Sequence changes in a nanobody against a Bacteroidales redoxin domain protein

Target, the redoxin domain protein: MANLRGKYVLLDFWGSWCGPCRASHPHLKALQAHYGPQGLEVINIAQENGADARKIWLKAVEEDQMTWTQILNNEDREVCDVVKLYGITAFPTKVLIDPEGKIIVKTVGESAPIDEKLKEVFGN

Starting nanobody, numbered sequentially along the chain: QVQLQESGGGLVQAGGSLRLSCAAAGRTSSIFFMGWFRQAPGKEREFVGTMIWIGDLTYYADSVKGRFIISRDNAKNTVYLQMNSLKPEDTAVYYCAAGVIRELGRYLRRYWGQGTQVTVSS

The two are predicted to dock like this:
Amino acid sequence: MANLRGKYVLLDFWGSWCGPCRASHPHLKALQAHYGPQGLEVINIAQENGADARKIWLKAVEEDQMTWTQILNNEDREVCDVVKLYGITAFPTKVLIDPEGKIIVKTVGESAPIDEKLKEVFGN
Amino acid sequence: QVQLQESGGGLVQAGGSLRLSCAAAGRTSSIFFMGWFRQAPGKEREFVGTMIWIGDLTYYADSVKGRFIISRDNAKNTVYLQMNSLKPEDTAVYYCAAGVIRELGRYLRRYWGQGTQVTVSS
């Protein structure tokens, strides 16, 4: 269950068409398993292309075995365009947010800065 | 399920200010964003602004930028819309909206308040 208050939040911006994004998903699963009990919430935010966005998205989520919070940006743009609001212009992009709601890491293309920060804040 | 209750609407002179509140109750820990829409008589509902709950990020329609400010009180699960330099064109019913992550965690469900009337006289 997503409970965002008082947690570190890792946003993963991806799309089914993005090979490097999907290649990083087993690592995200490992991060969720390791840090989730310590107060990390992982949220994937997908941007899909084309008319069948929801169908393509759900298939990719299943294929990548992602059982944590998944959001399809395509369906809520008129109310909340998360990709635009976080200034995401390239994929993959990961954003780490602290319990006070401050962005403390934003990285394009690689997860190492995320891994290093998580180890620092959780001590393992 | 989330229930939203707006308040603070009323009659105000052009150039004046008004603050709207939207209090959320229920399963509020799953709220991802809260925002404001408005609907003037004979017009379609239009976006005013939104706040993403995590990251404290706000976004505004061009027509209200610089005049309207969204803020929140986390302890009260409340979002505010401070409306300054009001114009007759701002006259509308203002609706609060919240996007909530579903229990399965796969997408947002949207909830709407009942609306509060704002009337700006010239």
């Amino acid at each position: 269950m997503a409970n965002l208050r008082g947690k570190y939040v890792l946003l993963d911006f991806w799309g089914s068409w993005c090979g490097p994004c999907r290649a990083s998903h087993p690592h995200l699963k490992a991060l969720q398993a390791h840090y989730g009990p310590q107060g990390l919430e992982v949220i994937n935010i997908a941007q899909e292309n084309g008319a069948d966005a929801r169908k393509i998205w759900l298939k990719a989520v299943e294929e990548d075995q992602m059982t944590w919070t998944q959001i399809l940006n395509n369906e809520d743009r008129e109310v909340c365009d998360v990709v635009k609001l976080y200034g995401i212009t390239a994929f993959p992009t990961k954003v780490l947010i602290d319990p006070e709601g401050k962005i403390i890491v934003k990285t394009v293309g690689e997860s190492a800065p995320i891994d290093e920060k998580l180890k620092e804040v959780f001590g393992n | 399920q989330v229930q939203l209750q707006e308040s603070g609407g009323g009659l105000v002179q052009a150039g004046g200010s008004l603050r709207l509140s939207c209090a959320a109750a229920g399963r509020t820990s799953s709220i991802f964003f809260m925002g404001w829409f408005r609907q003037a008589p004979g017009k379609e509902r239009e976006f005013v602004g939104t706040m993403i709950w995590i990251g404290d990020l706000t976004y505004y329609a061009d027509s209200v930028k610089g005049r309207f400010i969204i803020s929140r009180d986390n302890a009260k699960n409340t979002v505010y819309l401070q409306m300054n330099s009001l114009k007759p064109e701002d006259t509308a019913v203002y609706y609060c909206a919240a996007g909530v992550i579903r229990e399965l965690g796969r997408y947002l469900r949207r909830y709407w308040g009942q609306g509060t009337q704002v009337t700006v006289s010239s």

All structures are computed, and each outcome is read from a predicted interface score rather than measured.

1. The first trial makes F33L/I54G/Y59F in the binder. F33 rests on target V79 and C80, I54 on target L4, V9 and I97, and Y59 on target K84 and L85. The variant is far inferior by the score to the starting design, which remains the running best. No reliable binding mode emerges. Lost hydrophobic bulk is a plausible cause, but no one replacement can be blamed.

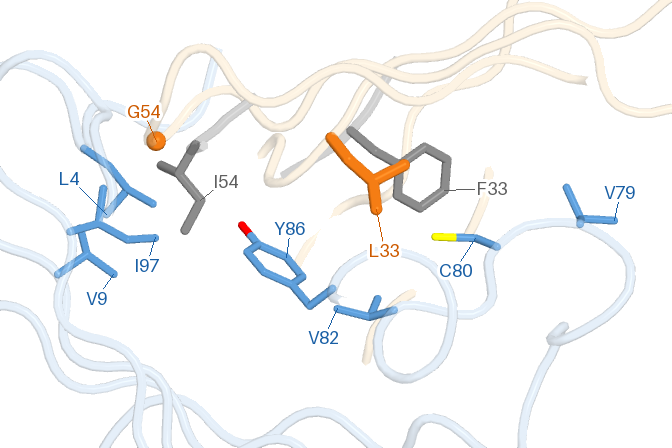
I54G and F33L near target L4, V9, V79 and C80, with old side chains gray, new ones orange and target residues blue. The close-ups each come from a single predicted structure, whose polar contacts are dashed; the discussion ignores those that don't recur across predictions.

2. S30D/Y107I changes two residues that hydrogen-bond to the target backbone, S30 at A2 and Y107 at Q70. By the score, the pair is inferior. D30 meets target M1, I107 only grazes target R54, and binder R110 loses its salt bridge to target D76. The missing polar contacts may account for the decline.

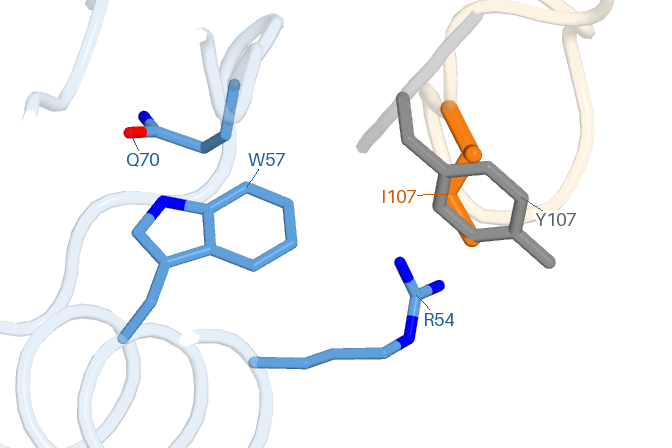
Y107I with target R54, W57 and Q70.

3. R27Y/E103N replaces R27, which brushes target M1, and E103, which lies against it. The score is essentially unchanged, and the pair is not kept. Neither new residue holds a contact, suggesting that the old ones contribute little.

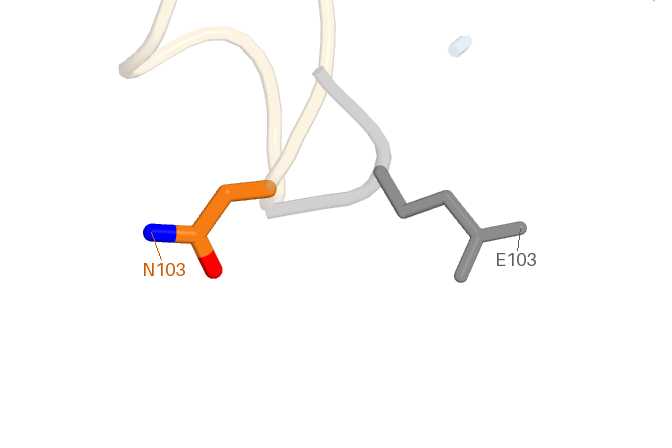
E103N, with the old binder overlaid on the new pose and no target residue close enough to draw.

4. F33L/L57S alters the ring against target V79 and C80 and the leucine against target Y86. The result is far inferior by the score, and the binder cannot be placed with confidence. F33L is shared with trial 1, which casts suspicion on it without isolating it.

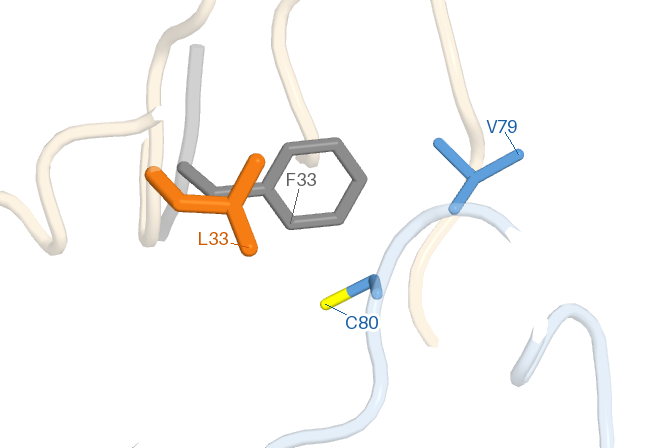
F33L beside target V79 and C80.

5. In S29E/L57I, the outgoing serine touches target N3 and shares a backbone hydrogen bond with target L4, while the leucine touches target Y86. The variant scores about level with the running best and is set aside. E29 only skims the target's N-terminus, whereas I57 still covers Y86. New contacts elsewhere, including binder Y107 against target Q70, may offset the loss.

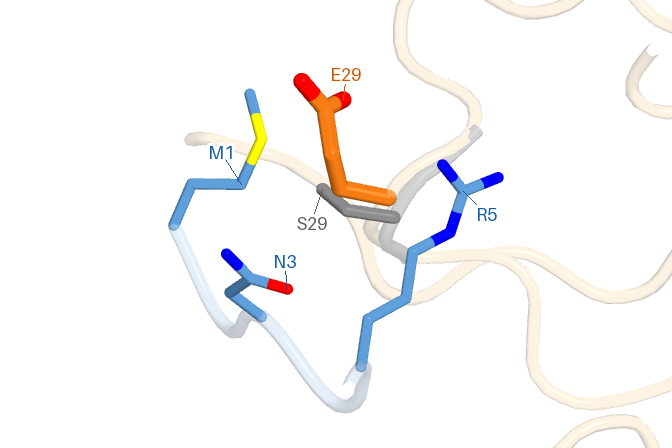
S29E with target M1, N3 and R5.

6. S29D/M34V/Y107F changes S29 and Y107, which make backbone hydrogen bonds to target L4 and Q70 respectively, and M34, which has no stable target contact. This combination is superior by the score and becomes the running best. F107 lies against target W57, L58 and Q70, and binder R110 gains a salt bridge to target E75. D29 makes only glancing contact and V34 no steady one. A nonpolar ring plausibly suits the helical W57/L58 patch, although the replacements are not tested separately.

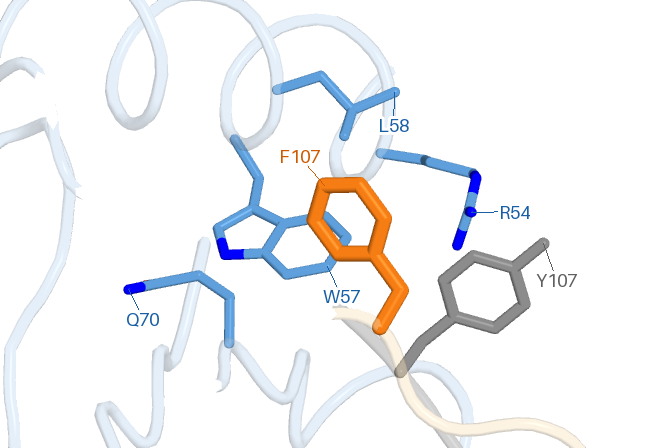
Y107F with target R54, W57, L58 and Q70.

7. I54L/F107L puts leucine in place of I54, which contacts target L4, V9 and I97, and F107, which contacts target W57, L58 and Q70. It proves inferior by the score. The binder shifts, with L54 losing I97 and L107 keeping only W57. Leucine may have the wrong shape for one or both hydrophobic sites.

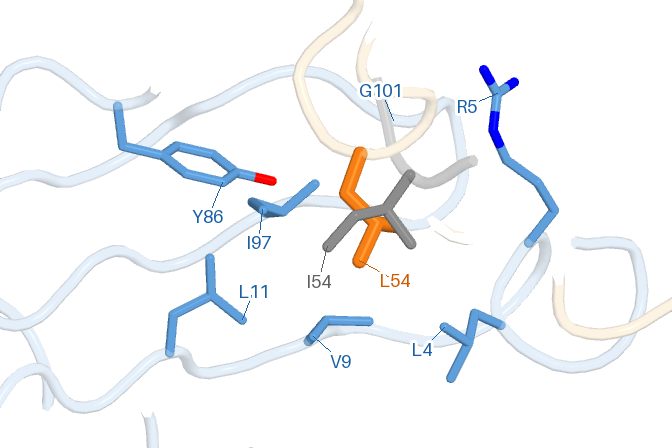
I54L among target L4, V9, L11, Y86 and I97.

8. I101T/F107I replaces I101, on target L4 and T69, and the ring on target W57, L58 and Q70. The score rates this variant inferior. T101 retains only T69, I107 loses Q70, and binder R106 gives up a hydrogen bond to the backbone of target M66. The smaller side chains probably bury less nonpolar surface.

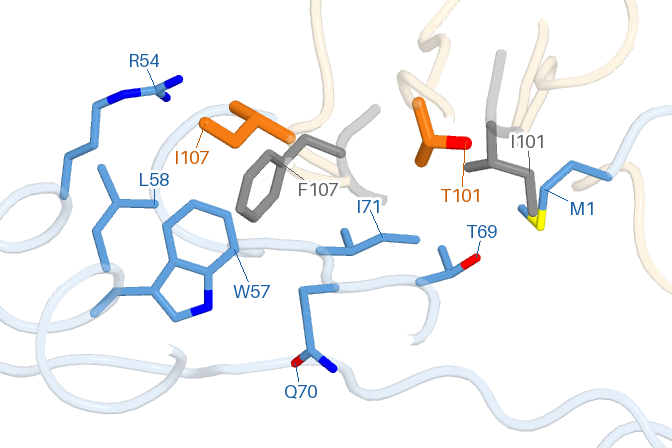
F107I and I101T with target W57, L58, T69 and Q70.

9. L57I/Y59I acts on CDR2, where L57 covers target L85 and Y86, and Y59 touches target L85 and hydrogen-bonds to the backbone of target C80 and D81. The design is inferior by the score. I57 keeps only Y86 and I59 only L85. Since L57I is tolerated in trial 5, albeit in another background, losing the tyrosine's reach and hydroxyl is the likelier cause.

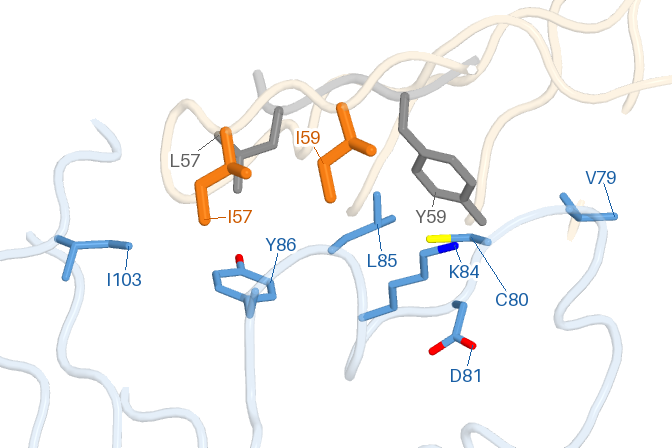
Y59I and L57I near target C80, D81, L85 and Y86.

10. T50S/W53L trims T50, which touches target V79 and C80 and hydrogen-bonds to the V79 backbone, and W53, which grazes target R5. Superior by the score, the variant becomes the running best. S50 keeps C80, L53 meets target M1, binder I31 engages target M1 and N3, and binder F33 reaches target V82. Smaller side chains may let their neighbours settle closer, though neither replacement can be credited alone.

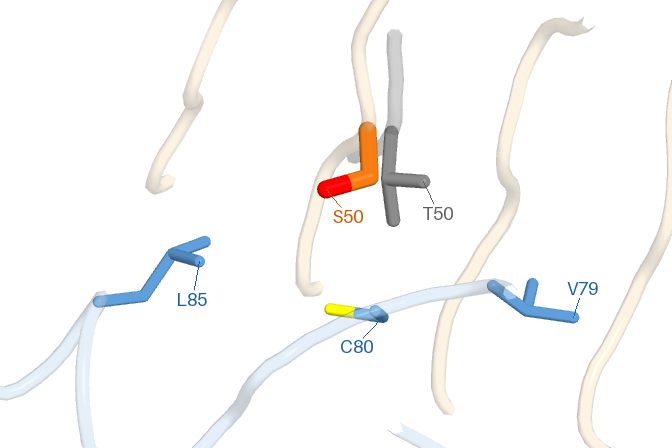
T50S beside target V79, C80 and L85.

11. F33M/L53F/T58I changes F33, now against target D76, V79, C80 and V82, along with L53 on target M1 and T58 at the edge of target L85. By the score, it is far inferior. M33 touches only target C80 and L85, F53 stays on M1, and I58 holds no contact. Binder F32 and S50 lose target L4 and C80, respectively. The combination may disturb packing across CDR1 and CDR2.

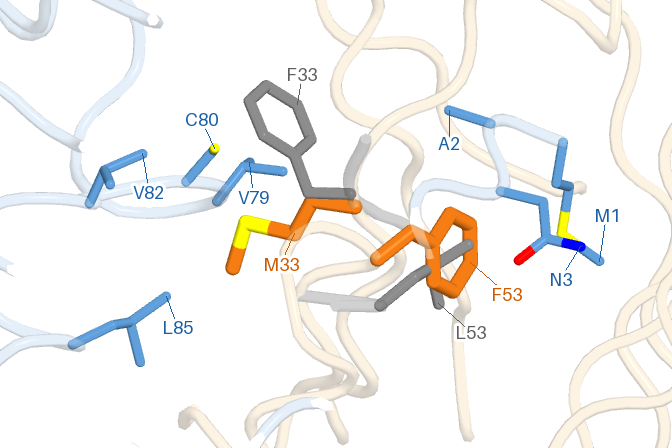
F33M and L53F with target M1, V79, C80, V82 and L85.

12. I52R/G55D replaces I52, nestled among target C80, V82, L85 and Y86, and G55, which lightly touches target G101. The outcome is far inferior by the score, with no dependable model of the complex. Burying arginine in a nonpolar patch is probably costly, and aspartate may also strain a loop shaped around glycine.

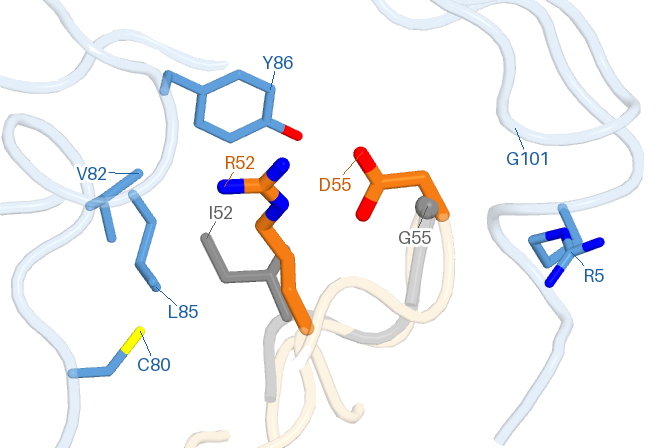
I52R and G55D with target C80, V82, L85, Y86 and G101.

13. S30Y/R102S/F107R alters S30, which brushes target N3, R102, which forms a salt bridge with target E41 but sits near the like-charged target K7, and F107 on target W57, L58 and Q70. The score hardly moves, and the running best stands. Y30 covers target M1, N3 and L4, S102 disengages, and R107 keeps only Q70. The tyrosine's contacts and a new salt bridge from binder R106 to E41 may compensate for the lost ring.

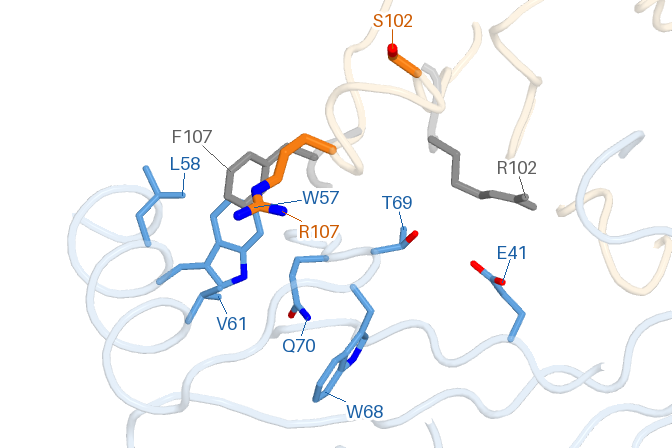
F107R and R102S with target E41, W57, L58 and Q70.

14. T28V/D29Y changes two marginal contacts, T28 near target M1 and N3, and D29 near N3. The pair is superior by the score and is carried forward. V28 remains peripheral, while Y29 lies against target A2, L4 and E41 and hydrogen-bonds to E41. Binder I54 also reaches target L11. Tyrosine's broad ring and hydrogen-bond donor offer a likely explanation, although a contribution from V28 is not excluded.

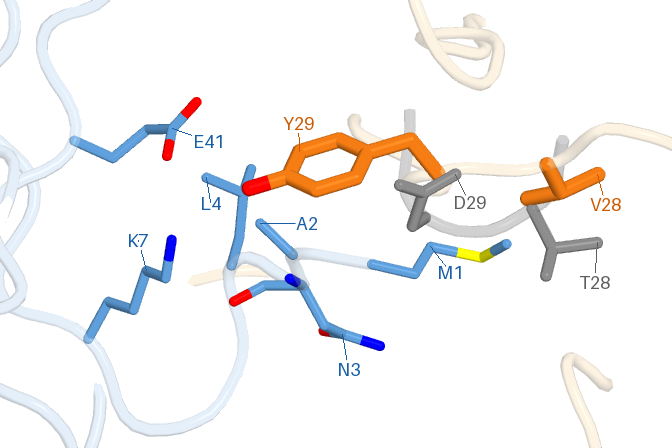
D29Y and T28V near target M1, A2, L4 and E41, with the old binder overlaid on the new pose.

15. V28Y/F33M replaces V28, which grazes target M1, and F33, on target D76, V79, C80 and V82. The variant is comparable by the score and is not adopted. Y28 has no lasting contact, and M33 keeps all of the ring's partners except V82. Methionine can evidently serve in this background, so the decline in trial 11 probably depends on the accompanying replacements or the surrounding sequence.

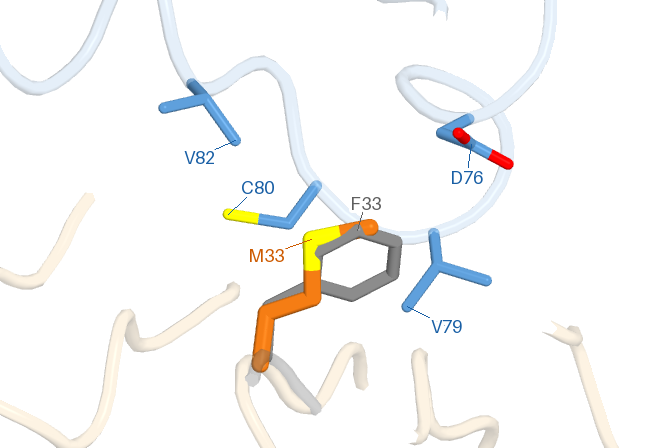
F33M with target D76, V79, C80 and V82.

The best design overall comes from trial 14 and carries T28V/S29Y/M34V/T50S/W53L/Y107F. It is far superior to the start by the score, and its interface is predicted with confidence.

Its sequence: QVQLQESGGGLVQAGGSLRLSCAAAGRVYSIFFVGWFRQAPGKEREFVGSMILIGDLTYYADSVKGRFIISRDNAKNTVYLQMNSLKPEDTAVYYCAAGVIRELGRFLRRYWGQGTQVTVSS

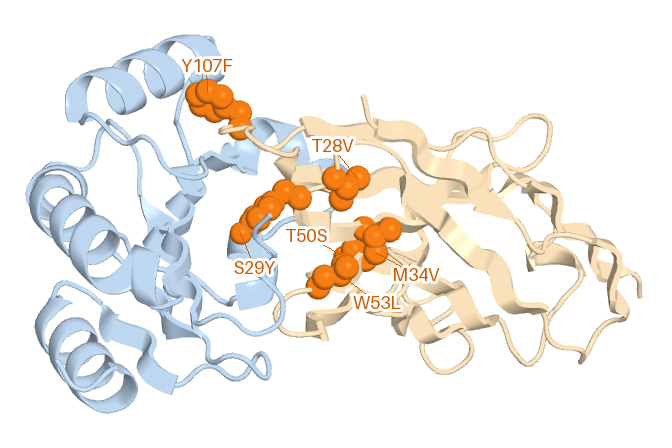
The whole final complex, with the target pale blue, the binder pale orange and side chains that differ from the start as orange spheres.

The predictions favor a hydrophobic core at the interface: binder F33 on target V79, C80 and V82, binder I52 on target C80, V82, L85 and Y86, and binder I54 on target L4, V9, L11 and I97. Methionine can substitute at 33 in some contexts. Binder F32, never varied, adds packing on target L4, I43, I71 and V82, while binder L57 and Y59 cover target L85.

Around this core, the favored binder has tyrosine at 29 reaching target E41, phenylalanine at 107 on target W57 and L58, and the smaller serine and leucine at 50 and 53. Binder R106 and R110, also never varied, form modelled salt bridges with target E62 and D76.

Although every replacement is tested alongside others, the predictions argue against charge at binder positions 52 and 55, leucine at 33, glycine or leucine at 54, isoleucine at 59, threonine at 101, and leucine or isoleucine at 107.